A phenylalanine in a surface loop of the high-potential iron-sulfur protein from Marinobacter marks the site addressed by this helical minibinder. Neighbouring loops and the target's C-terminal stretch supply the rest of the surface. All structures and binding outcomes here are computational estimates, and none has been measured.

Target sequence: MSDFNKSRRVFLRTAALGVAAVPLARVATHVPAARAEKPRAEDGHALDYVNDGSTSGHEKYQDGNKCSNCAFWAGEVSGGWGGCRHPQFSDVLVNADGWCNTWVPGG

Starting binder: MLDELKKLLEKVKEKNEEVYEIFKRAIRYLEKKVAAIAASGSGSGGSAADKIEKNMEQTRDAMEIWLAMNS

Backbone model:
Amino acid sequence: MSDFNKSRRVFLRTAALGVAAVPLARVATHVPAARAEKPRAEDGHALDYVNDGSTSGHEKYQDGNKCSNCAFWAGEVSGGWGGCRHPQFSDVLVNADGWCNTWVPGG
Amino acid sequence: MLDELKKLLEKVKEKNEEVYEIFKRAIRYLEKKVAAIAASGSGSGGSAADKIEKNMEQTRDAMEIWLAMNS
């Protein structure tokens, strides 16, 4: 009769939610979510970063120093873009030929 | 300069072990390069020595920047 029997109808709601939710949750969890690639960094993202190190006017830049040979380099992800383990770049991809003011050797 | 880099590295280790390993790799690279230049016995400073000195200065500055952001 009433649509809202708070104390006595809890078991009916719980049983329905439990049974229906379990199959739907398994189906939903088996559909792979598309992983979004991190956006590519722009020039000036942080620490005087540039996507092409040869275009840097920074006094510390030395020819041949680039993200792909930096100790922070995390490996290529796609098309010459890869990860950087430095916290300032954790949300972006950097260009393998890029450079920034925190470049260090050993990569 | 290597002694200064190692002192900064210990400060980094106290705050973040993952970043510590990254700077440690850079410092080990620099140690090998310094030793190789010393073993060659070059009579003048040479461009290789200049590049390594600049790379050591860059590494010092990078650690100081990181420490300042994480102090």

Binder helix 2 lies against target A71, F72, R85 and V104 to G106. Helix 3 meets target K60, Q62, Q88 and N101 to V104. Each variant is made from the incumbent, the best design so far.

## Variant 1

Modelling suggests that with A26→L and D61→V the binder loses much of its affinity, and no reliable bound arrangement emerges. In the incumbent, binder A26 sits against target V104 and P105, while binder D61 forms a salt bridge with target K60. Leucine may be too bulky, and valine cannot pair with a charge, so either could be responsible.

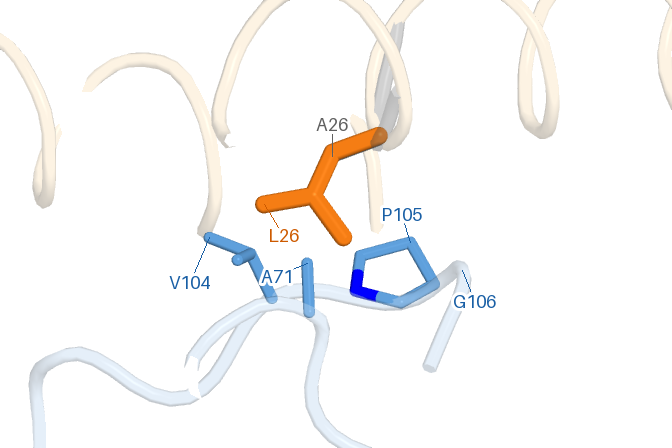
A26→L overlaid on the earlier pose near target V104 and P105, with the old side chain gray, the new one orange and target residues blue. Here and below, any dashes link polar atoms that lie close in one sampled model; a bond that most other predictions lack is treated as absent in the text.

## Variant 2

Y29→F, A62→H, W66→L and M69→Y are predicted to make the binder far less potent. Binder H62 keeps alanine's contact with target T102 and hydrogen bonds to the backbone of target N101 and W103, apparently displacing binder Q58 from those partners. Meanwhile, binder position 29 loses target G106, positions 66 and 69 make no steady contact, and R25 loses its bond to target A71.

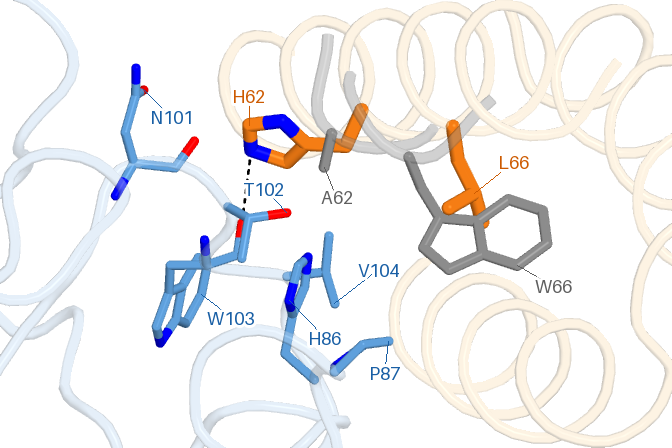
A62→H and W66→L with target H86, P87 and N101 to V104.

## Variant 3

Given I22→V, F23→L, L30→F and A62→M, the variant is expected to fall far short of the incumbent. Binder positions 22, 30 and 62 keep their partners, but L23 reaches only target F72, where phenylalanine also reaches V104. The larger residues at 30 and 62 may shift the helices, since binder A26 loses target P105 and binder Q58 loses its bond to target N101.

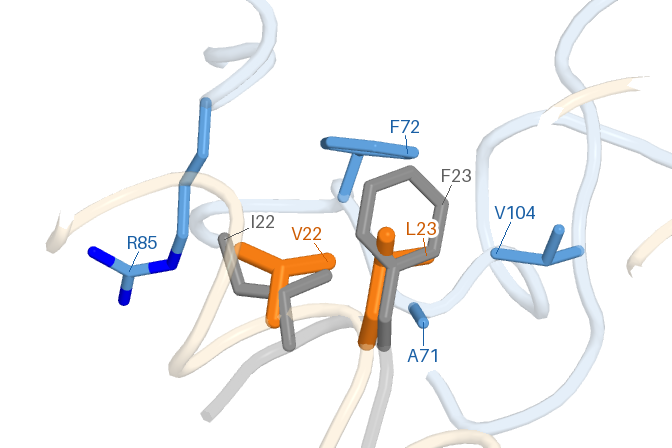
I22→V and F23→L with target A71, F72, R85 and V104.

## Variant 4

The substitutions are R25→N, L30→G and Q58→W, and the predicted hold on the target is much looser, with no dependable placement. In the incumbent, binder R25 bonds to the backbone of target A71, L30 rests on target P105, and Q58 bonds to the backbone of target N101 and W103. Asparagine has less reach, glycine can destabilize a helix, and tryptophan may not fit.

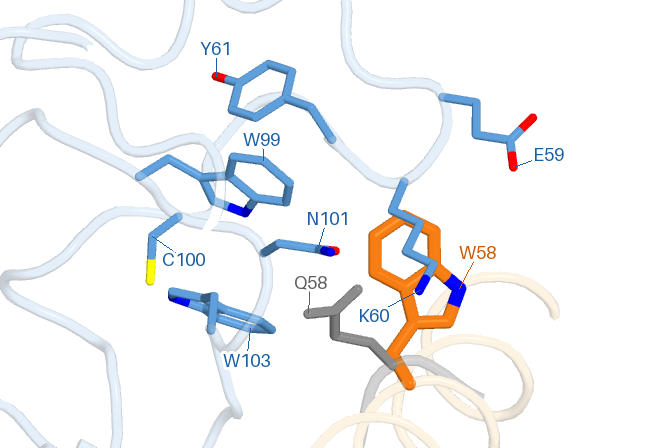
Q58→W overlaid on the earlier pose near target K60, N101 and W103.

## Variant 5

V19→I and Q58→N are predicted to strengthen binding. Binder I19 brushes target F72, R85 and P87, where valine has no steady contact. The shorter N58 gives up target N101 and W103 to lie against target K60 and bond to its backbone, and binder K54 gains a bond to the backbone of target E59. Either the added nonpolar reach or the rearranged polar contacts could help. Both substitutions carry forward.

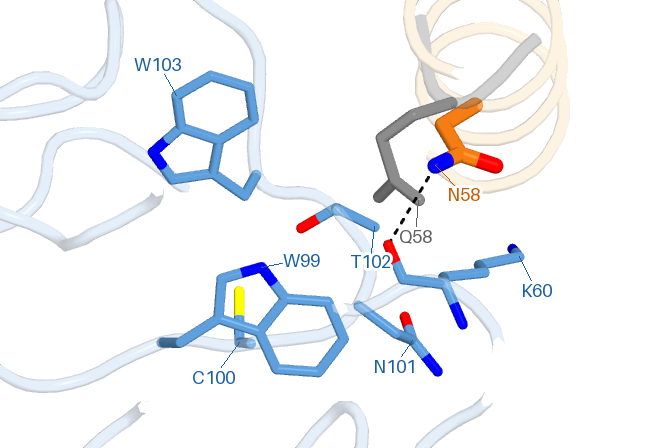
Q58→N with target K60, N101 and W103.

## Variant 6

With A26→S, S47→P, K54→R and T59→V, computed binding strength grows. Binder S26 stays against target V104 and adds a hydrogen bond to the backbone of P105, a good use for a small hydroxyl side chain. Binder R54 leaves target E59 and K60 and bonds to Q62. Binder V59 offers target V104 a wholly nonpolar neighbour in place of threonine, while binder P47 makes no steady contact. All four join the incumbent, their separate contributions unresolved.

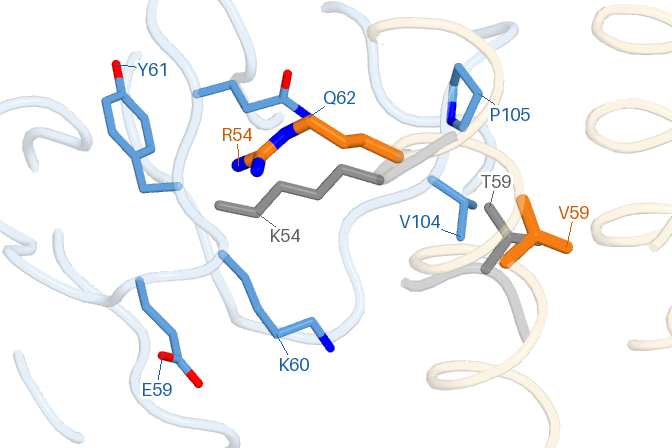
K54→R and T59→V with target E59, K60, Q62 and V104.

## Variant 7

Modelling suggests that E18→G, L30→R and N58→Y cost a great deal of affinity, leaving no credible complex. In the current incumbent, binder E18 grazes target R85, L30 rests on target P105, and N58 only skims target K60, W103 and their neighbours. Glycine may weaken the helix, arginine brings charge to a nonpolar contact, and tyrosine may crowd the target's loops.

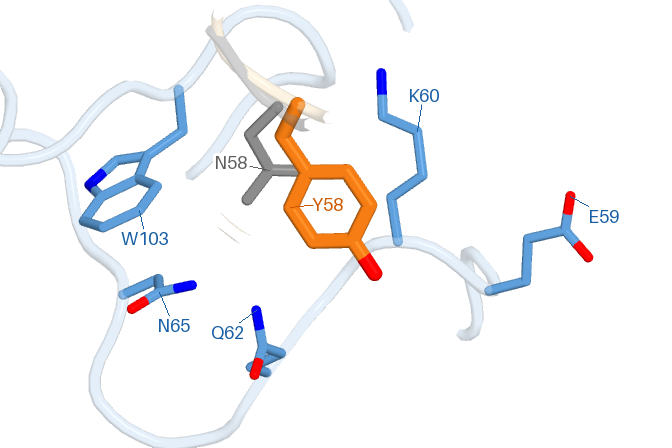
N58→Y overlaid on the earlier pose near target K60, Q62, N65 and W103.

## Variant 8

Y29→I, N58→D, V59→R and D61→S are predicted to render the binder much less potent, and its position becomes uncertain. Binder Y29 normally covers target P105 and G106, which isoleucine may fail to span. Aspartate and arginine introduce charges near the nonpolar target V104, and serine cannot preserve the salt bridge to target K60.

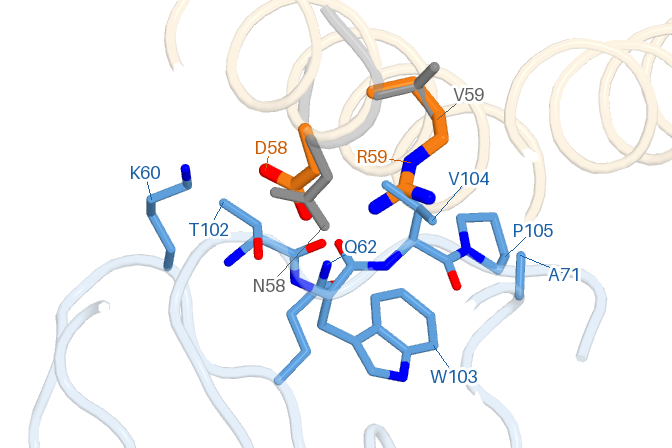
N58→D and V59→R overlaid on the earlier pose near target K60, W103 and V104.

## Variant 9

Given S26→T, R54→P, N55→E and I65→V, binding is expected to fall short of the incumbent's. Binder T26 retains serine's contacts, including the backbone bond, and E55 still meets target P105. Binder P54 loses the hydrogen bond to target Q62 and may distort helix 3, while binder V65 gives up faint contact with target L47 and N101.

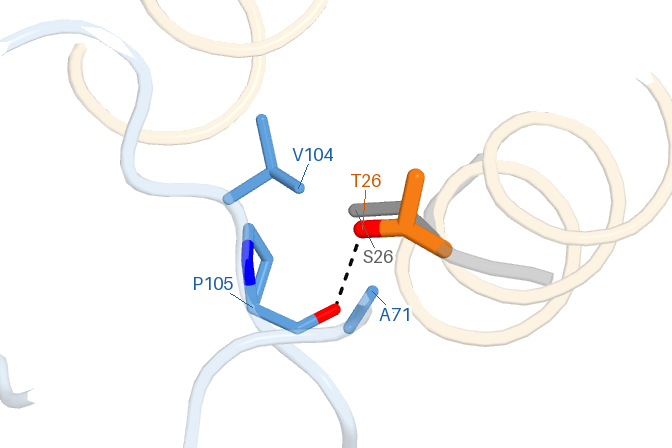
S26→T with target A71, V104 and P105.

## Variant 10

The substitutions S26→A, P47→S, R54→K and N58→Q restore starting residues, and the modelled hold is looser. Binder Q58 recovers its bonds to the backbone of target N101 and W103, but A26 cannot make serine's bond to target P105, and K54 touches target Q62 without bonding. The recovered contacts apparently do not make up for what is lost.

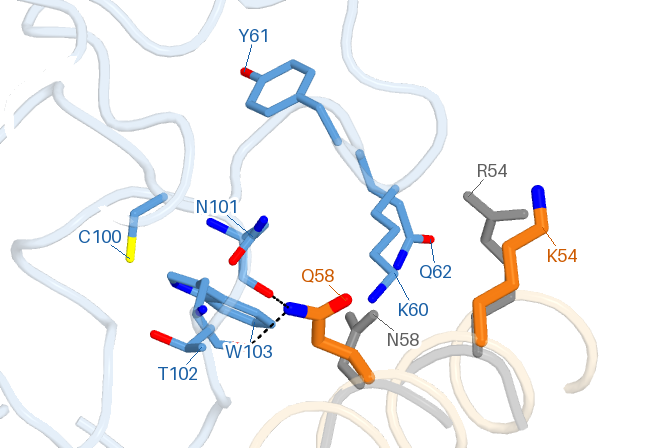
N58→Q and R54→K with target K60, Q62, N101 and W103.

## Variant 11

S26→I and M69→Q are predicted to weaken binding greatly. Binder I26 touches target A71, V104 and P105 but lacks the hydroxyl bond. Its bulk may lift helix 2, since binder Y29 leaves target P105 and G106 and binder I19 leaves target P87. Binder Q69 gains a hydrogen bond to target Q88 but loses methionine's contact with target L47.

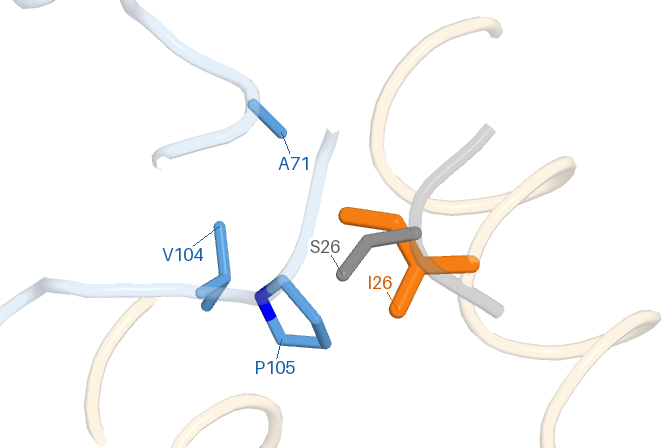
S26→I with target A71, V104 and P105.

## Variant 12

With S26→A and W66→F, predicted binding strength shrinks. Binder A26 loses the backbone bond and target V104, and only grazes P105. The smaller ring of binder F66 no longer rests on target P87. Aromatic rings stack well against proline, so either loss could matter.

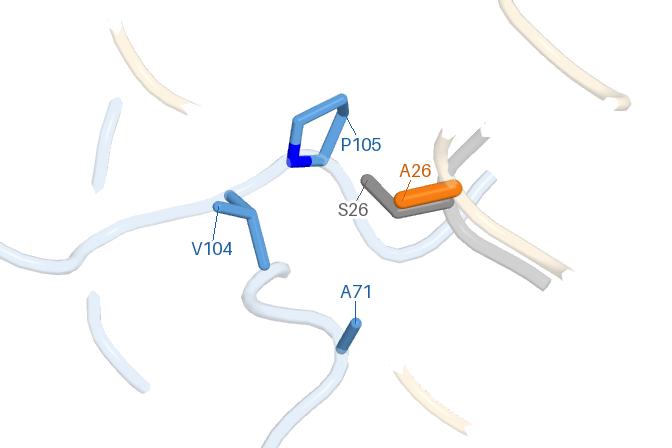
S26→A with target A71, V104 and P105.

## Variant 13

Modelling suggests a large loss of affinity upon I22→T and S26→A. Binder T22 keeps target A71 and F72 but loses R85, and binder A26 again lacks the bond to target P105. The drop exceeds that of variant 12, which hints that a polar group is poorly suited beside the ring of target F72.

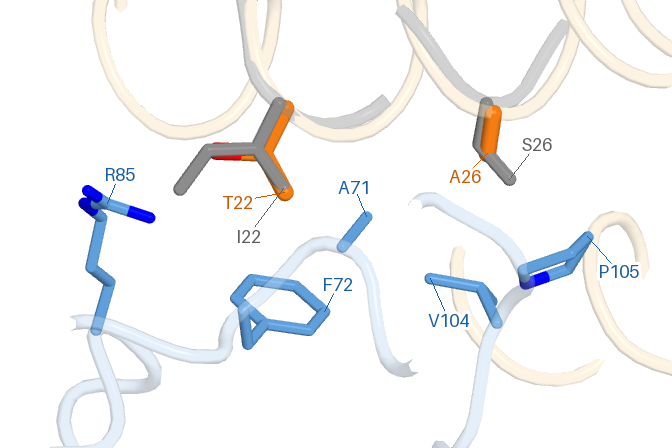
I22→T and S26→A with target A71, F72, R85 and P105.

## Variant 14

E18→A, I22→L and R25→P are predicted to leave the binder far less potent. Binder A18 loses a light touch on target R85, and L22 keeps target F72 and R85 but not A71. Binder P25 also loses target A71, whose backbone accepts a hydrogen bond from the arginine. Proline may additionally bend helix 2.

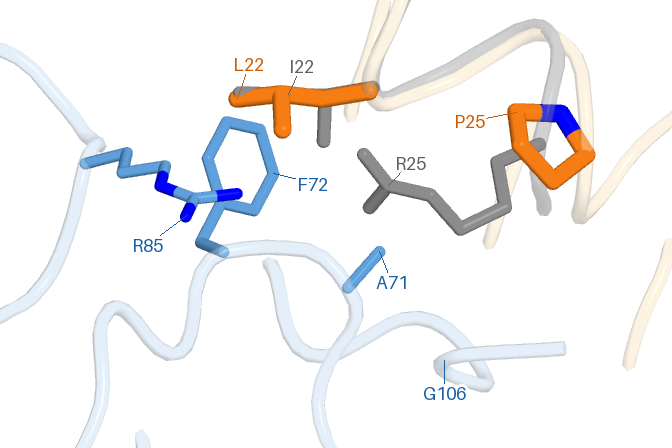
I22→L and R25→P with target A71, F72 and R85.

## Variant 15

Given I19→M, I22→N and R25→G, the variant is expected to trail the incumbent by a wide margin, with no trustworthy bound structure. The substitutions alter the binder's contact with target P87, put an amide where isoleucine covers target F72, and remove the side chain bonded to target A71. This end of helix 2 plausibly loses its footing.

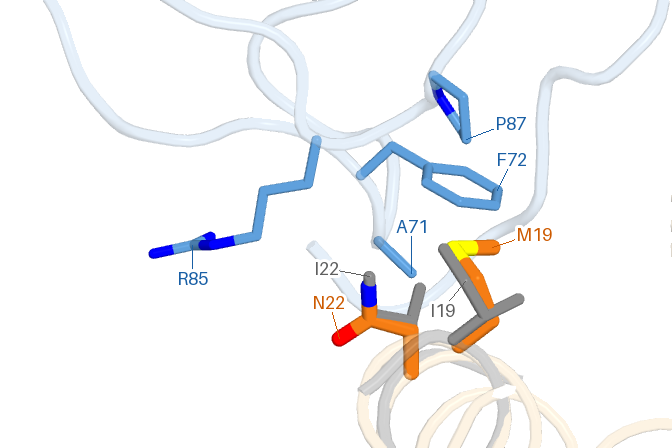
I22→N and I19→M overlaid on the earlier pose near target A71, F72, R85 and P87.

## Variant 16

The substitutions are F23→M, S26→A, L30→M and A62→L, and the computed hold is much looser. The methionines keep contact with target F72 and P105 respectively, and binder L62 reaches target F72 as well as T102. However, the serine bond disappears, along with the salt bridge to target K60 and the contacts of binder I19 and M69 with target P87 and Q88. Leucine may be wedging helix 3 away.

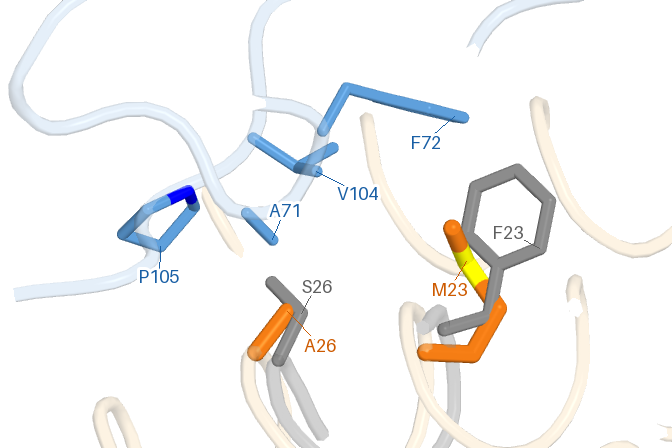
S26→A and F23→M with target F72, V104 and P105.

## Variant 17

S26→A and S42→G are predicted to weaken binding. Binder A26 keeps target V104 but loses the bond to P105. Binder position 42 lies in a loop and has no steady target contact in either form. This is the clearest sign that the serine hydroxyl at 26 helps, although extra loop flexibility could contribute to the drop.

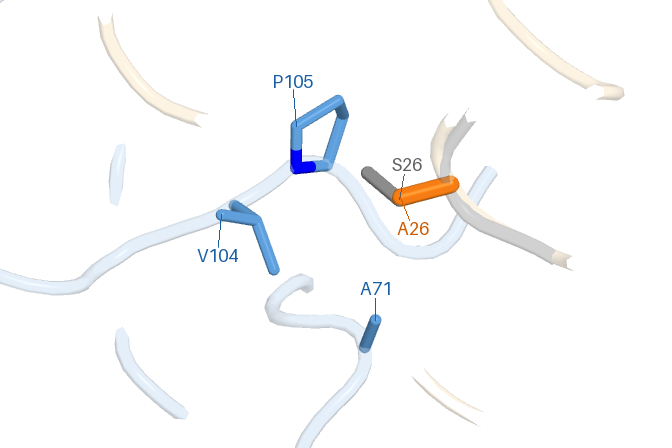
S26→A beside target A71, V104 and P105.

## Variant 18

With N16→S, I22→V and I65→L, predicted binding strength grows. Binder V22 preserves isoleucine's contacts with target A71, F72 and R85. Binder L65 skims target T102 in addition to L47 and N101, and binder loop position 16 still makes no steady contact. These small differences do not explain the gain. All three substitutions are kept.

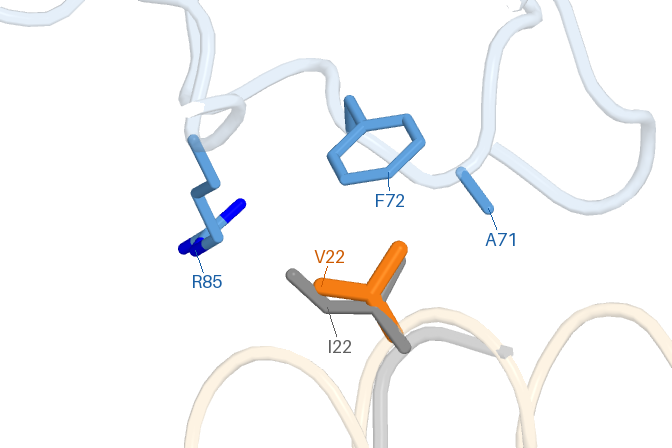
I22→V with target A71, F72 and R85.

## What the target wants

Variant 18 is the best design overall and is predicted to bind far better than the start. It combines V19→I and Q58→N from variant 5, A26→S, S47→P, K54→R and T59→V from variant 6, and its own N16→S, I22→V and I65→L.

Final binder: MLDELKKLLEKVKEKSEEIYEVFKRSIRYLEKKVAAIAASGSGSGGPAADKIERNMENVRDAMELWLAMNS

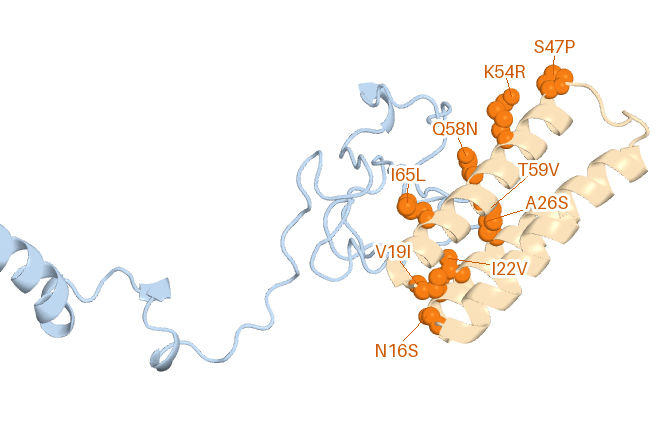
The final complex, with the target pale blue, the binder pale orange and side chains that differ from the start as orange spheres.

On binder helix 2, the predictions favor nonpolar cover for target F72 and P87: isoleucine at 19, valine or isoleucine at 22, and phenylalanine at 23. Binder Y29 and L30 likewise cover target P105. Between these patches, exposed target backbone takes hydrogen bonds from binder R25, despite the nearby positive charge of target R85, and from a small hydroxyl residue at 26, preferably serine.

On binder helix 3, they favor valine at 59 against target V104 and alanine at 62 against target T102, with W66 and M69 reaching target P87 and Q88. The favored polar residues are R54 for target Q62, D61 for target K60, and a compact asparagine at 58.

Because every variant combines substitutions, these preferences remain inferences. Within that limit, the predictions argue against bulky residues at binder positions 26, 58 and 62, polar residues at 22, charges at 30 or 59, loss of the acid at 61, and proline or glycine within the helical stretches that touch the target.